The target was menaquinone via futalosine polyprenyltransferase (MenA-like protein), Nitrosopumilus/Caldivirga type, from Halieaceae, possibly a single domain of it.

Target sequence: MQRLLLVLTLAALAACNGREAVEVPLDQLVAQQAAYDGRTVVAVGTLRSHPDPQHYWIEDDGYNRVELAWADDLAPHLGRRLAVRGLFRYDPDEGRRIDVEYLALSP

Starting minibinder sequence: QSERFRFRGLPPERSREEFLRQLSELFRERRITSGEFDRLMDRAVARVREEGGVAFGAALLEELLQ

Computed backbone of the complex, before any changes:
């Protein structure tokens, strides 16, 4: 089943020429962060934050985390599972983040 | 020395939050970059996951910061 889903996802990307973003597990984004730099992704995780300065990230059960850029007023969603679409960025000095295009609660 | 970071008595989730807070303070003070923050957190997570007796705490933080 997982191989069929992966094959269908890759075929959809080839057919659409980048119209549909690829859903990537957070552990894969962390493990292969340089390979995903500059690509539009959908990532799912639990919303967390830290003050001073206020910033938001999503994380999975393994604590793999990706920062969210352009995260106005996400406080009402803290602790909730989100699907986040946006441009994934990685740099050795800036770390990894998603420049968010949009997000929604994920079941 | 090992008491520079205050973790005593915190439950595991709060200990991770305090660990994040102390790393965030180093970042705010320009002593580490965002990339170094990510690498330090990734290493901390790996250590905690690899060894069931390792927790987010002062000893781990001091070890990672050398």
């Amino acid at each position: 089943m997982q191989r069929l889903l992966l094959v269908l996802t890759l075929a959809a990307l080839a057919a659409c020429n980048g119209r549909e973003a690829v859903e990537v597990p957070l552990d894969q984004l962390v493990a292969q962060q340089a390979a995903y730099d500059g690509r539009t992704v959908v990532a799912v995780g639990t919303l967390r934050s830290h003050p001073d300065p206020q910033h938001y990230w999503i994380e999975d059960d393994g604590y793999n985390r990706v920062e969210l850029a352009w995260a106005d007023d996400l406080a009402p969603h803290l602790g909730r599972r989100l699907a986040v679409r946006g441009l994934f960025r990685y740099d050795p000095d800036e770390g990894r983040r998603i420049d968010v295009e949009y997000l929604a609660l994920s079941p | 020395q090992s008491e520079r970071f205050r973790f005593r008595g915190l439950p595991p989730e709060r200990s991770r939050e305090e660990f994040l807070r102390q790393l965030s303070e180093l970042f705010r003070e320009r002593r580490i970059t965002s990339g170094e923050f990510d690498r330090l957190m990734d290493r901390a997570v790996a250590r905690v996951r690899e060894e069931g007796g390792v927790a987010f705490g002062a000893a781990l933080l001091e070890e990672l910061l050398q």

All structures were predicted, and each outcome came from comparing those modelled interfaces rather than from measurement.

The first round made S24A in the binder's second helix, where Ser24 lay at the fringe of the target's His50 and His55. Predicted binding was about the same. Ala24 only brushed the target's Asp52, and the binder's Asp38 came near the like-charged Glu67 of the target. The serine hydroxyl seemed to add little at this stage, and the starting sequence remained the working design.

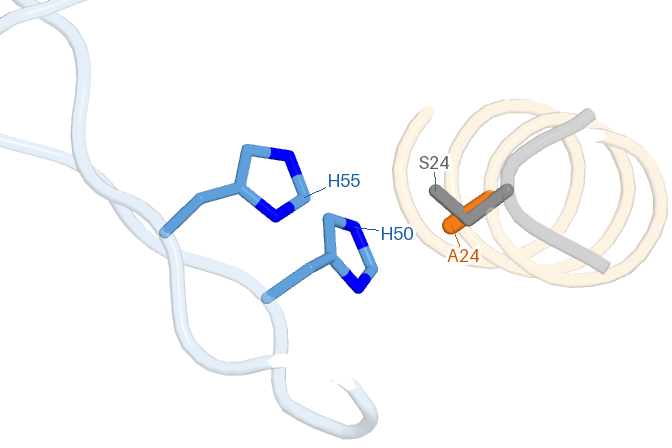
S24A beside the target's His50 and His55, with the old side chain gray, the new one orange and target residues blue. The close-ups each come from a single predicted structure, whose polar contacts are dashed; the description keeps to bonds found in a majority of the models.

R21Y, in the same helix, replaced an arginine that grazed the target's His50. The result was a predicted loss. Tyr21 did rest against His50, and the binder's Phe27 met the target's Pro53, so the added contacts did not explain the outcome. Arg21 stayed.

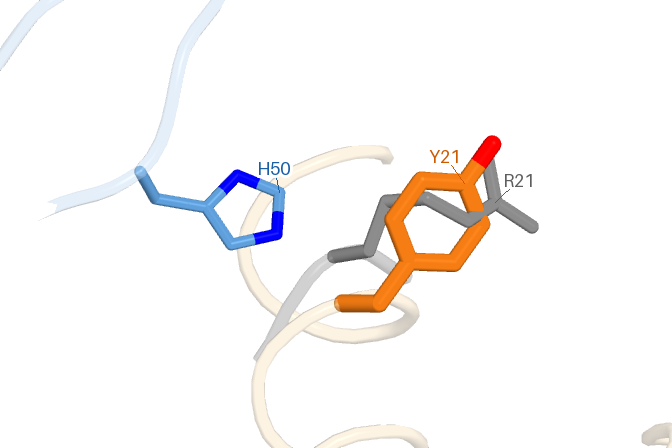
R21Y with the target's His50.

In the binder's third helix, R49Y changed a residue in marginal contact with the target's Gly62 and Asn64. Predicted binding was weaker, and the mutation was dropped. The variant could not be placed reliably, though a rigid ring may have fitted this edge less easily than a flexible arginine.

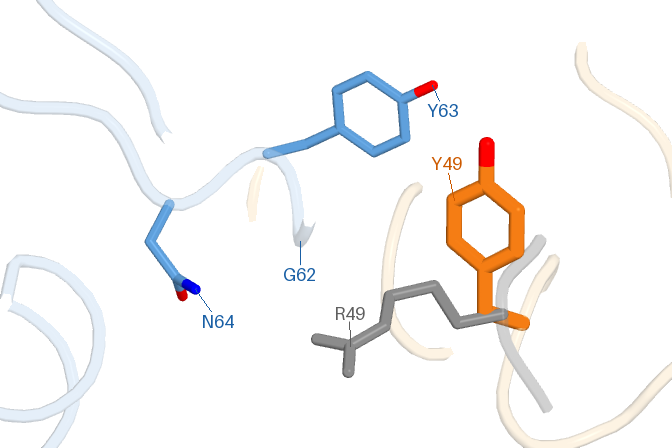
R49Y near the target's Gly62, Tyr63 and Asn64.

F56E altered a binder loop where Phe56 lay against the target's Tyr63. A large predicted loss followed, and the complex had no dependable arrangement. Glutamate probably made a poor substitute because it put a charge where one aromatic ring had covered another. Phe56 was retained.

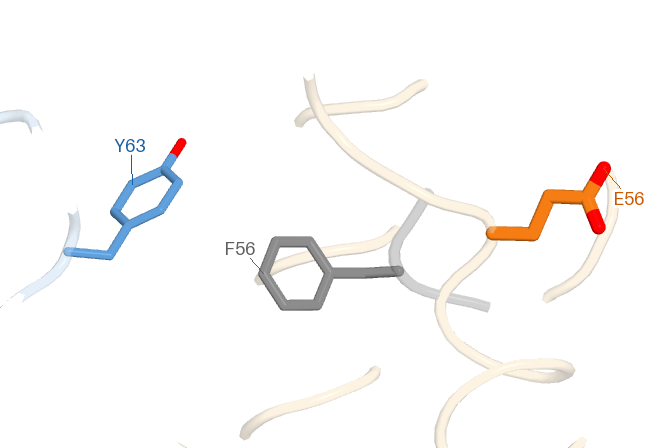
F56E, laid onto the earlier pose, with the target's Tyr63.

The next mutation, G57E, fell on the neighboring loop residue, which had no consistent contact with the target. Predicted binding hardly moved. Glu57 also stayed clear of the interface, which likely explained why a charge was tolerated here, although the binder's Phe27 again touched the target's Pro53. The mutation was not kept.

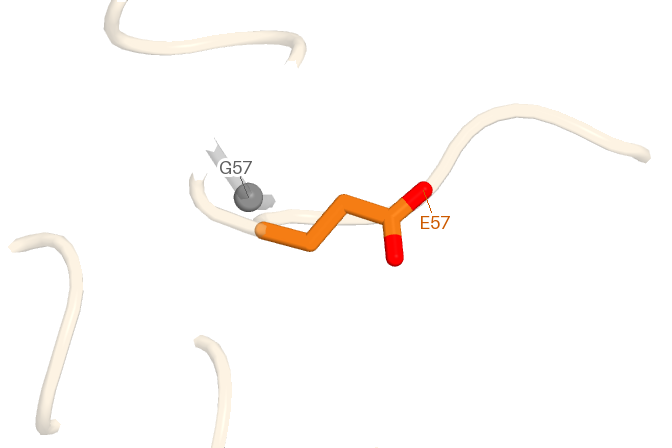
G57E, with no target residue close enough to draw.

E17Y returned to the second helix, where Glu17 only skimmed the target's His50. Predicted binding was stronger, and the variant became the working design. Tyr17 lay against His50 and made a backbone hydrogen bond with it, suggesting that the larger aromatic residue filled space glutamate had left unused. The Phe27 contact with the target's Pro53 appeared too, but it had already arisen in variants with no predicted gain.

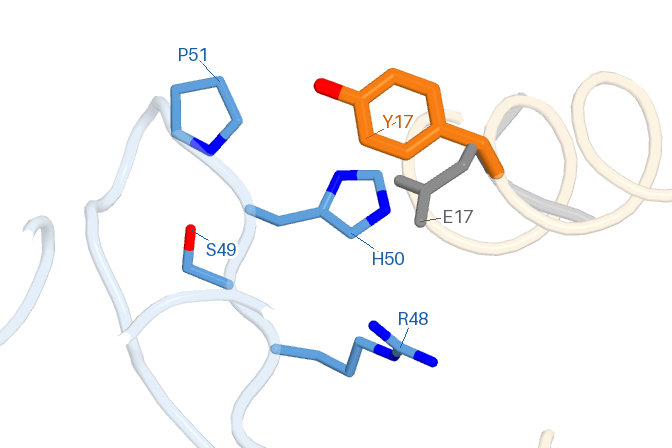
E17Y alongside the target's Arg48, Ser49, His50 and Pro51.

F56Y added a hydroxyl to the binder ring that leaned on the target's Tyr63. This gave a predicted loss and was set aside. Tyr56 kept only a glancing contact with Tyr63. Together with the glutamate result, that suggested the position preferred a wholly nonpolar ring.

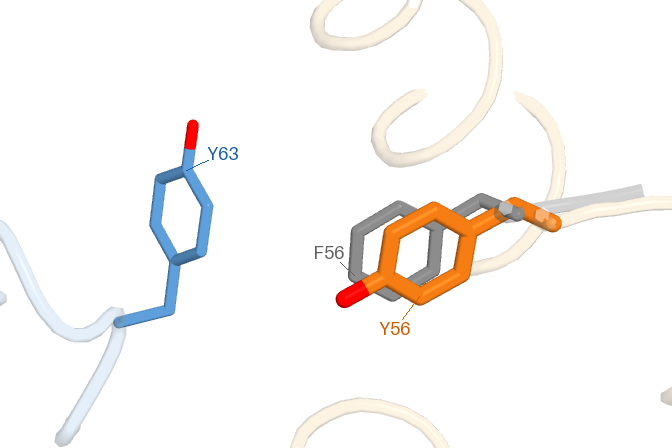
F56Y next to the target's Tyr63.

F37A removed a ring in the third helix that sat against the target's Arg65. Binding was predicted to be weaker. Ala37 made no lasting contact, and the binder's Arg49 lost its packing with the target's Gly62. Alanine was presumably too short to shelter the arginine side chain, so Phe37 stayed.

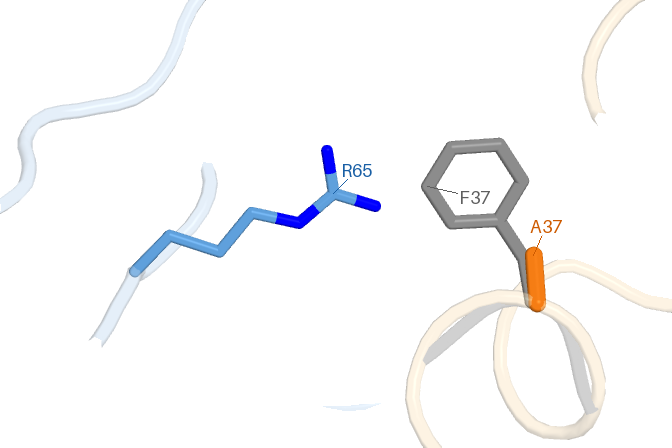
F37A with the target's Arg65.

Near the start of that helix, G35A added a methyl group where Gly35 shared a main-chain hydrogen bond with the target's Asp93. Predicted binding was far weaker, and no convincing placement emerged. The two backbones probably approached too closely to admit a side chain. Glycine was kept.

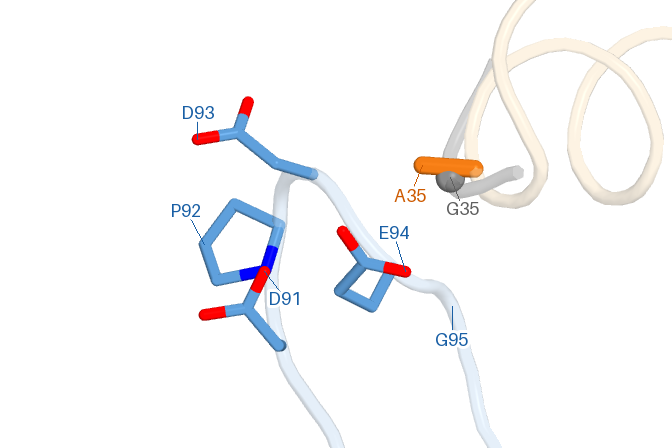
G35A beside the target loop from Asp91 to Gly95.

R16K exchanged one positive residue for another in the second helix, where Arg16 formed a salt bridge with the target's Glu59 and lay along its Tyr63. The predicted loss was large, and the binder's position became uncertain. Charge alone was evidently insufficient: arginine's longer reach and flat guanidinium group may have let it serve both partners at once. Arg16 remained.

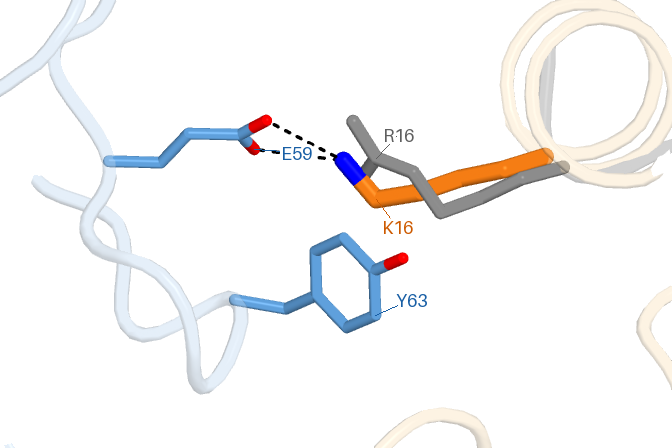
R16K with the target's Glu59 and Tyr63.

T33H changed the loop before the third helix, where Thr33 hydrogen-bonded to the backbone of the target's Asp93. Much weaker binding was predicted, without a trustworthy structure for the complex. A bulky imidazole likely could not reproduce the short hydroxyl's bond in such close quarters, and the mutation was discarded.

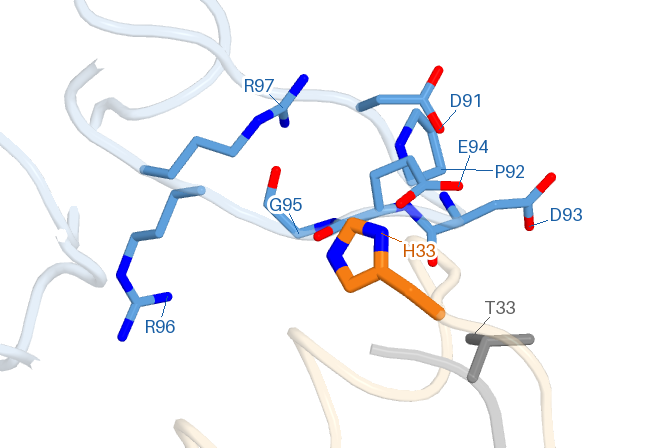
T33H, laid onto the earlier pose, with the target's Asp91 to Arg97.

F37D put a negative charge in place of the binder ring that covered the target's Arg65. It produced a large predicted loss and was not adopted. No reliable pose showed whether aspartate could pair with the arginine. As with alanine, the missing ring was a likely cause, perhaps compounded by repulsion from the binder's adjacent Asp38.

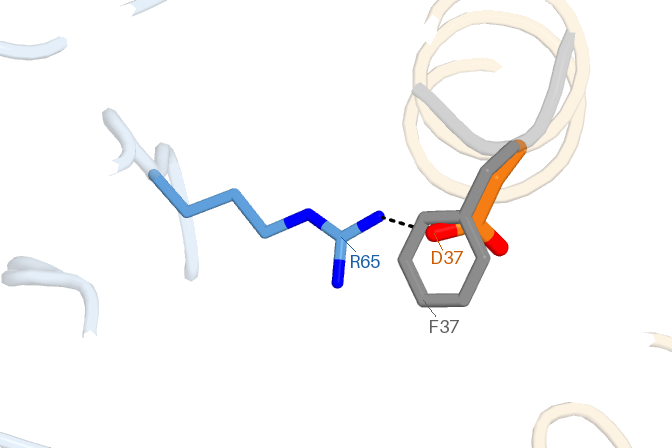
F37D near the target's Arg65.

D42W replaced the third-helix aspartate that formed a salt bridge with the target's Arg96. Predicted binding fell sharply, and the variant found no well-defined position. Tryptophan removed the complementary charge and added considerable bulk, either of which could have been responsible. Asp42 stayed.

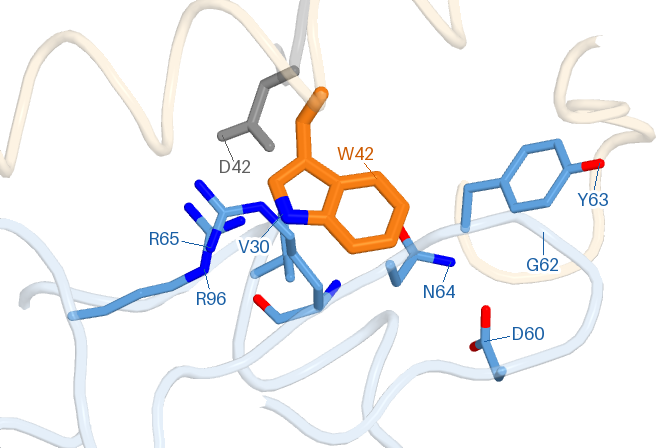
D42W, laid onto the earlier pose, among target residues including Val30, Tyr63, Arg65 and Arg96.

M41Y changed the preceding residue, a methionine that just reached the target's Arg65. This brought a predicted gain and joined E17Y in the working design. Tyr41 nestled against the target's Tyr63 and Arg65 and hydrogen-bonded to the Tyr63 backbone. Its ring seemed to supply a broader packing surface, while its hydroxyl found a polar partner.

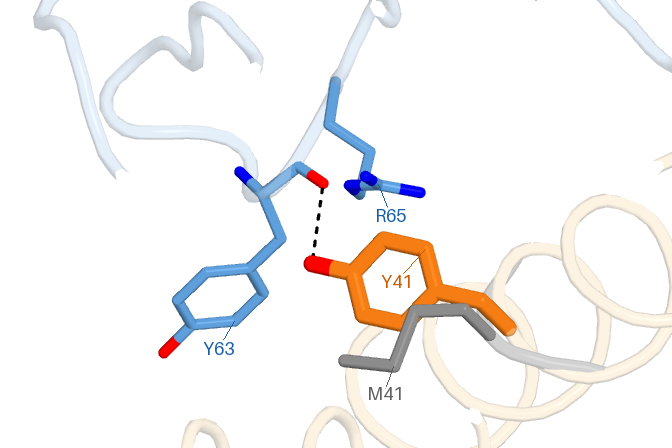
M41Y with the target's Tyr63 and Arg65.

S24D revisited the binder's Ser24, which in the working design now hydrogen-bonded to the target's His55. Predicted binding grew stronger, and the mutation was carried forward. Asp24 hydrogen-bonded to both His50 and His55 and sat against the latter, while the binder's Tyr17 gained packing with the target's Glu59. A carboxylate could plausibly bridge the histidines in a way that neither serine nor alanine could.

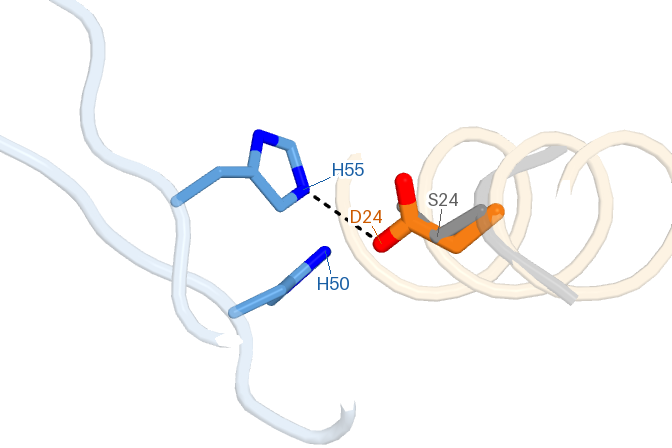
S24D with the target's His50 and His55.

Y41F took the hydroxyl off the binder's Tyr41, which bonded to the target's Tyr63 backbone and lay against Tyr63 and Arg65. A large predicted loss resulted. Phe41 preserved the packing but not the hydrogen bond, and the binder's Tyr17 lost its contacts with the target's Trp57 and Glu59. The hydroxyl therefore appeared important, possibly for seating the second helix as well, and Tyr41 was retained.

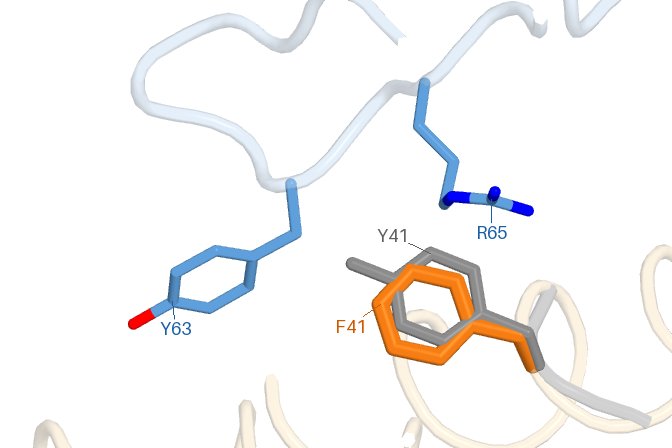
Y41F beside the target's Tyr63 and Arg65.

D42S put a small polar residue in place of the binder aspartate paired with the target's Arg96. Predicted binding was much weaker, so Asp42 remained. Ser42 scarcely reached Arg96, and the binder's Leu20 came away from the target's Arg65. Since both a small and a large neutral residue had fared poorly, the lost salt bridge was the likeliest common cause.

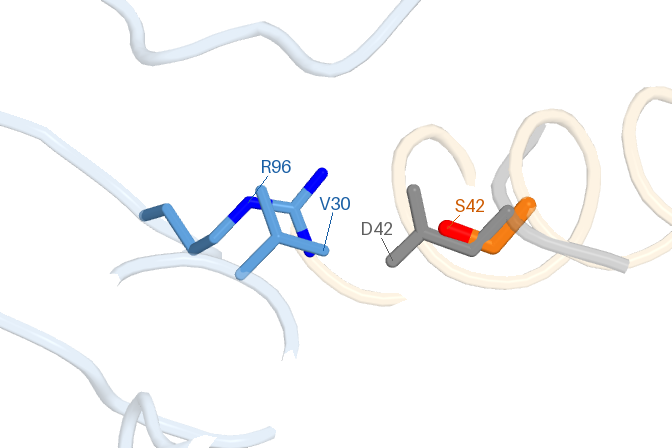
D42S with the target's Val30 and Arg96.

E3R reversed a charge in the binder's first helix, at a residue with no persistent target contact. Predicted binding was essentially unchanged. Arg3 likewise made no regular contact, probably leaving its charge of little consequence, and the working design stood.

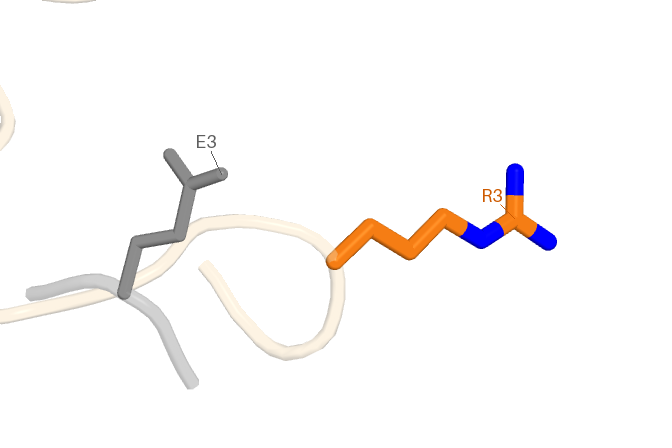
E3R, with the old binder laid onto the new pose and no target residue close enough to draw.

The best design overall combined E17Y, M41Y and S24D. Its modelled interface was confident, and its predicted binding was far stronger than that of the start.

Final sequence: QSERFRFRGLPPERSRYEFLRQLDELFRERRITSGEFDRLYDRAVARVREEGGVAFGAALLEELLQ

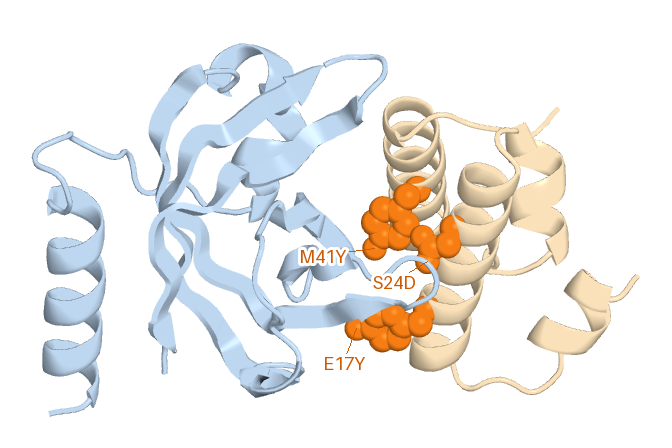
The whole final complex, with the target pale blue, the binder pale orange and the side chains that differ from the start as orange spheres.

On the binder's second helix, the predictions favored arginine at 16 for the target's Glu59 and Tyr63, and aspartate at 24 for its His50 and His55. They also favored tyrosine at 17, which finally lay against the target's Arg48, Trp57 and Glu59 and hydrogen-bonded to Arg48 and Glu59.

Around the target's Tyr63 and Arg65, the predictions favored aromatic binder residues: phenylalanine at 37 and 56, and tyrosine at 41, where the hydroxyl had a backbone partner. The target's Asp93 loop was best met by compact Thr33 and Gly35, its Arg96 by the negative Asp42, and its Gly62 backbone by Arg49. The binder's Leu20, Arg28, Ser34, Asp38, Arg39 and Val45 also made contacts, including a salt bridge from Asp38 to the target's Arg65, but were never varied.

The predictions argued against added bulk at binder positions 33 and 35, polar groups at 56, tyrosine at 21 or 49, and removal of the ring at 37 or the charge at 42. Even the conservative-looking R16K and Y41F carried large predicted losses.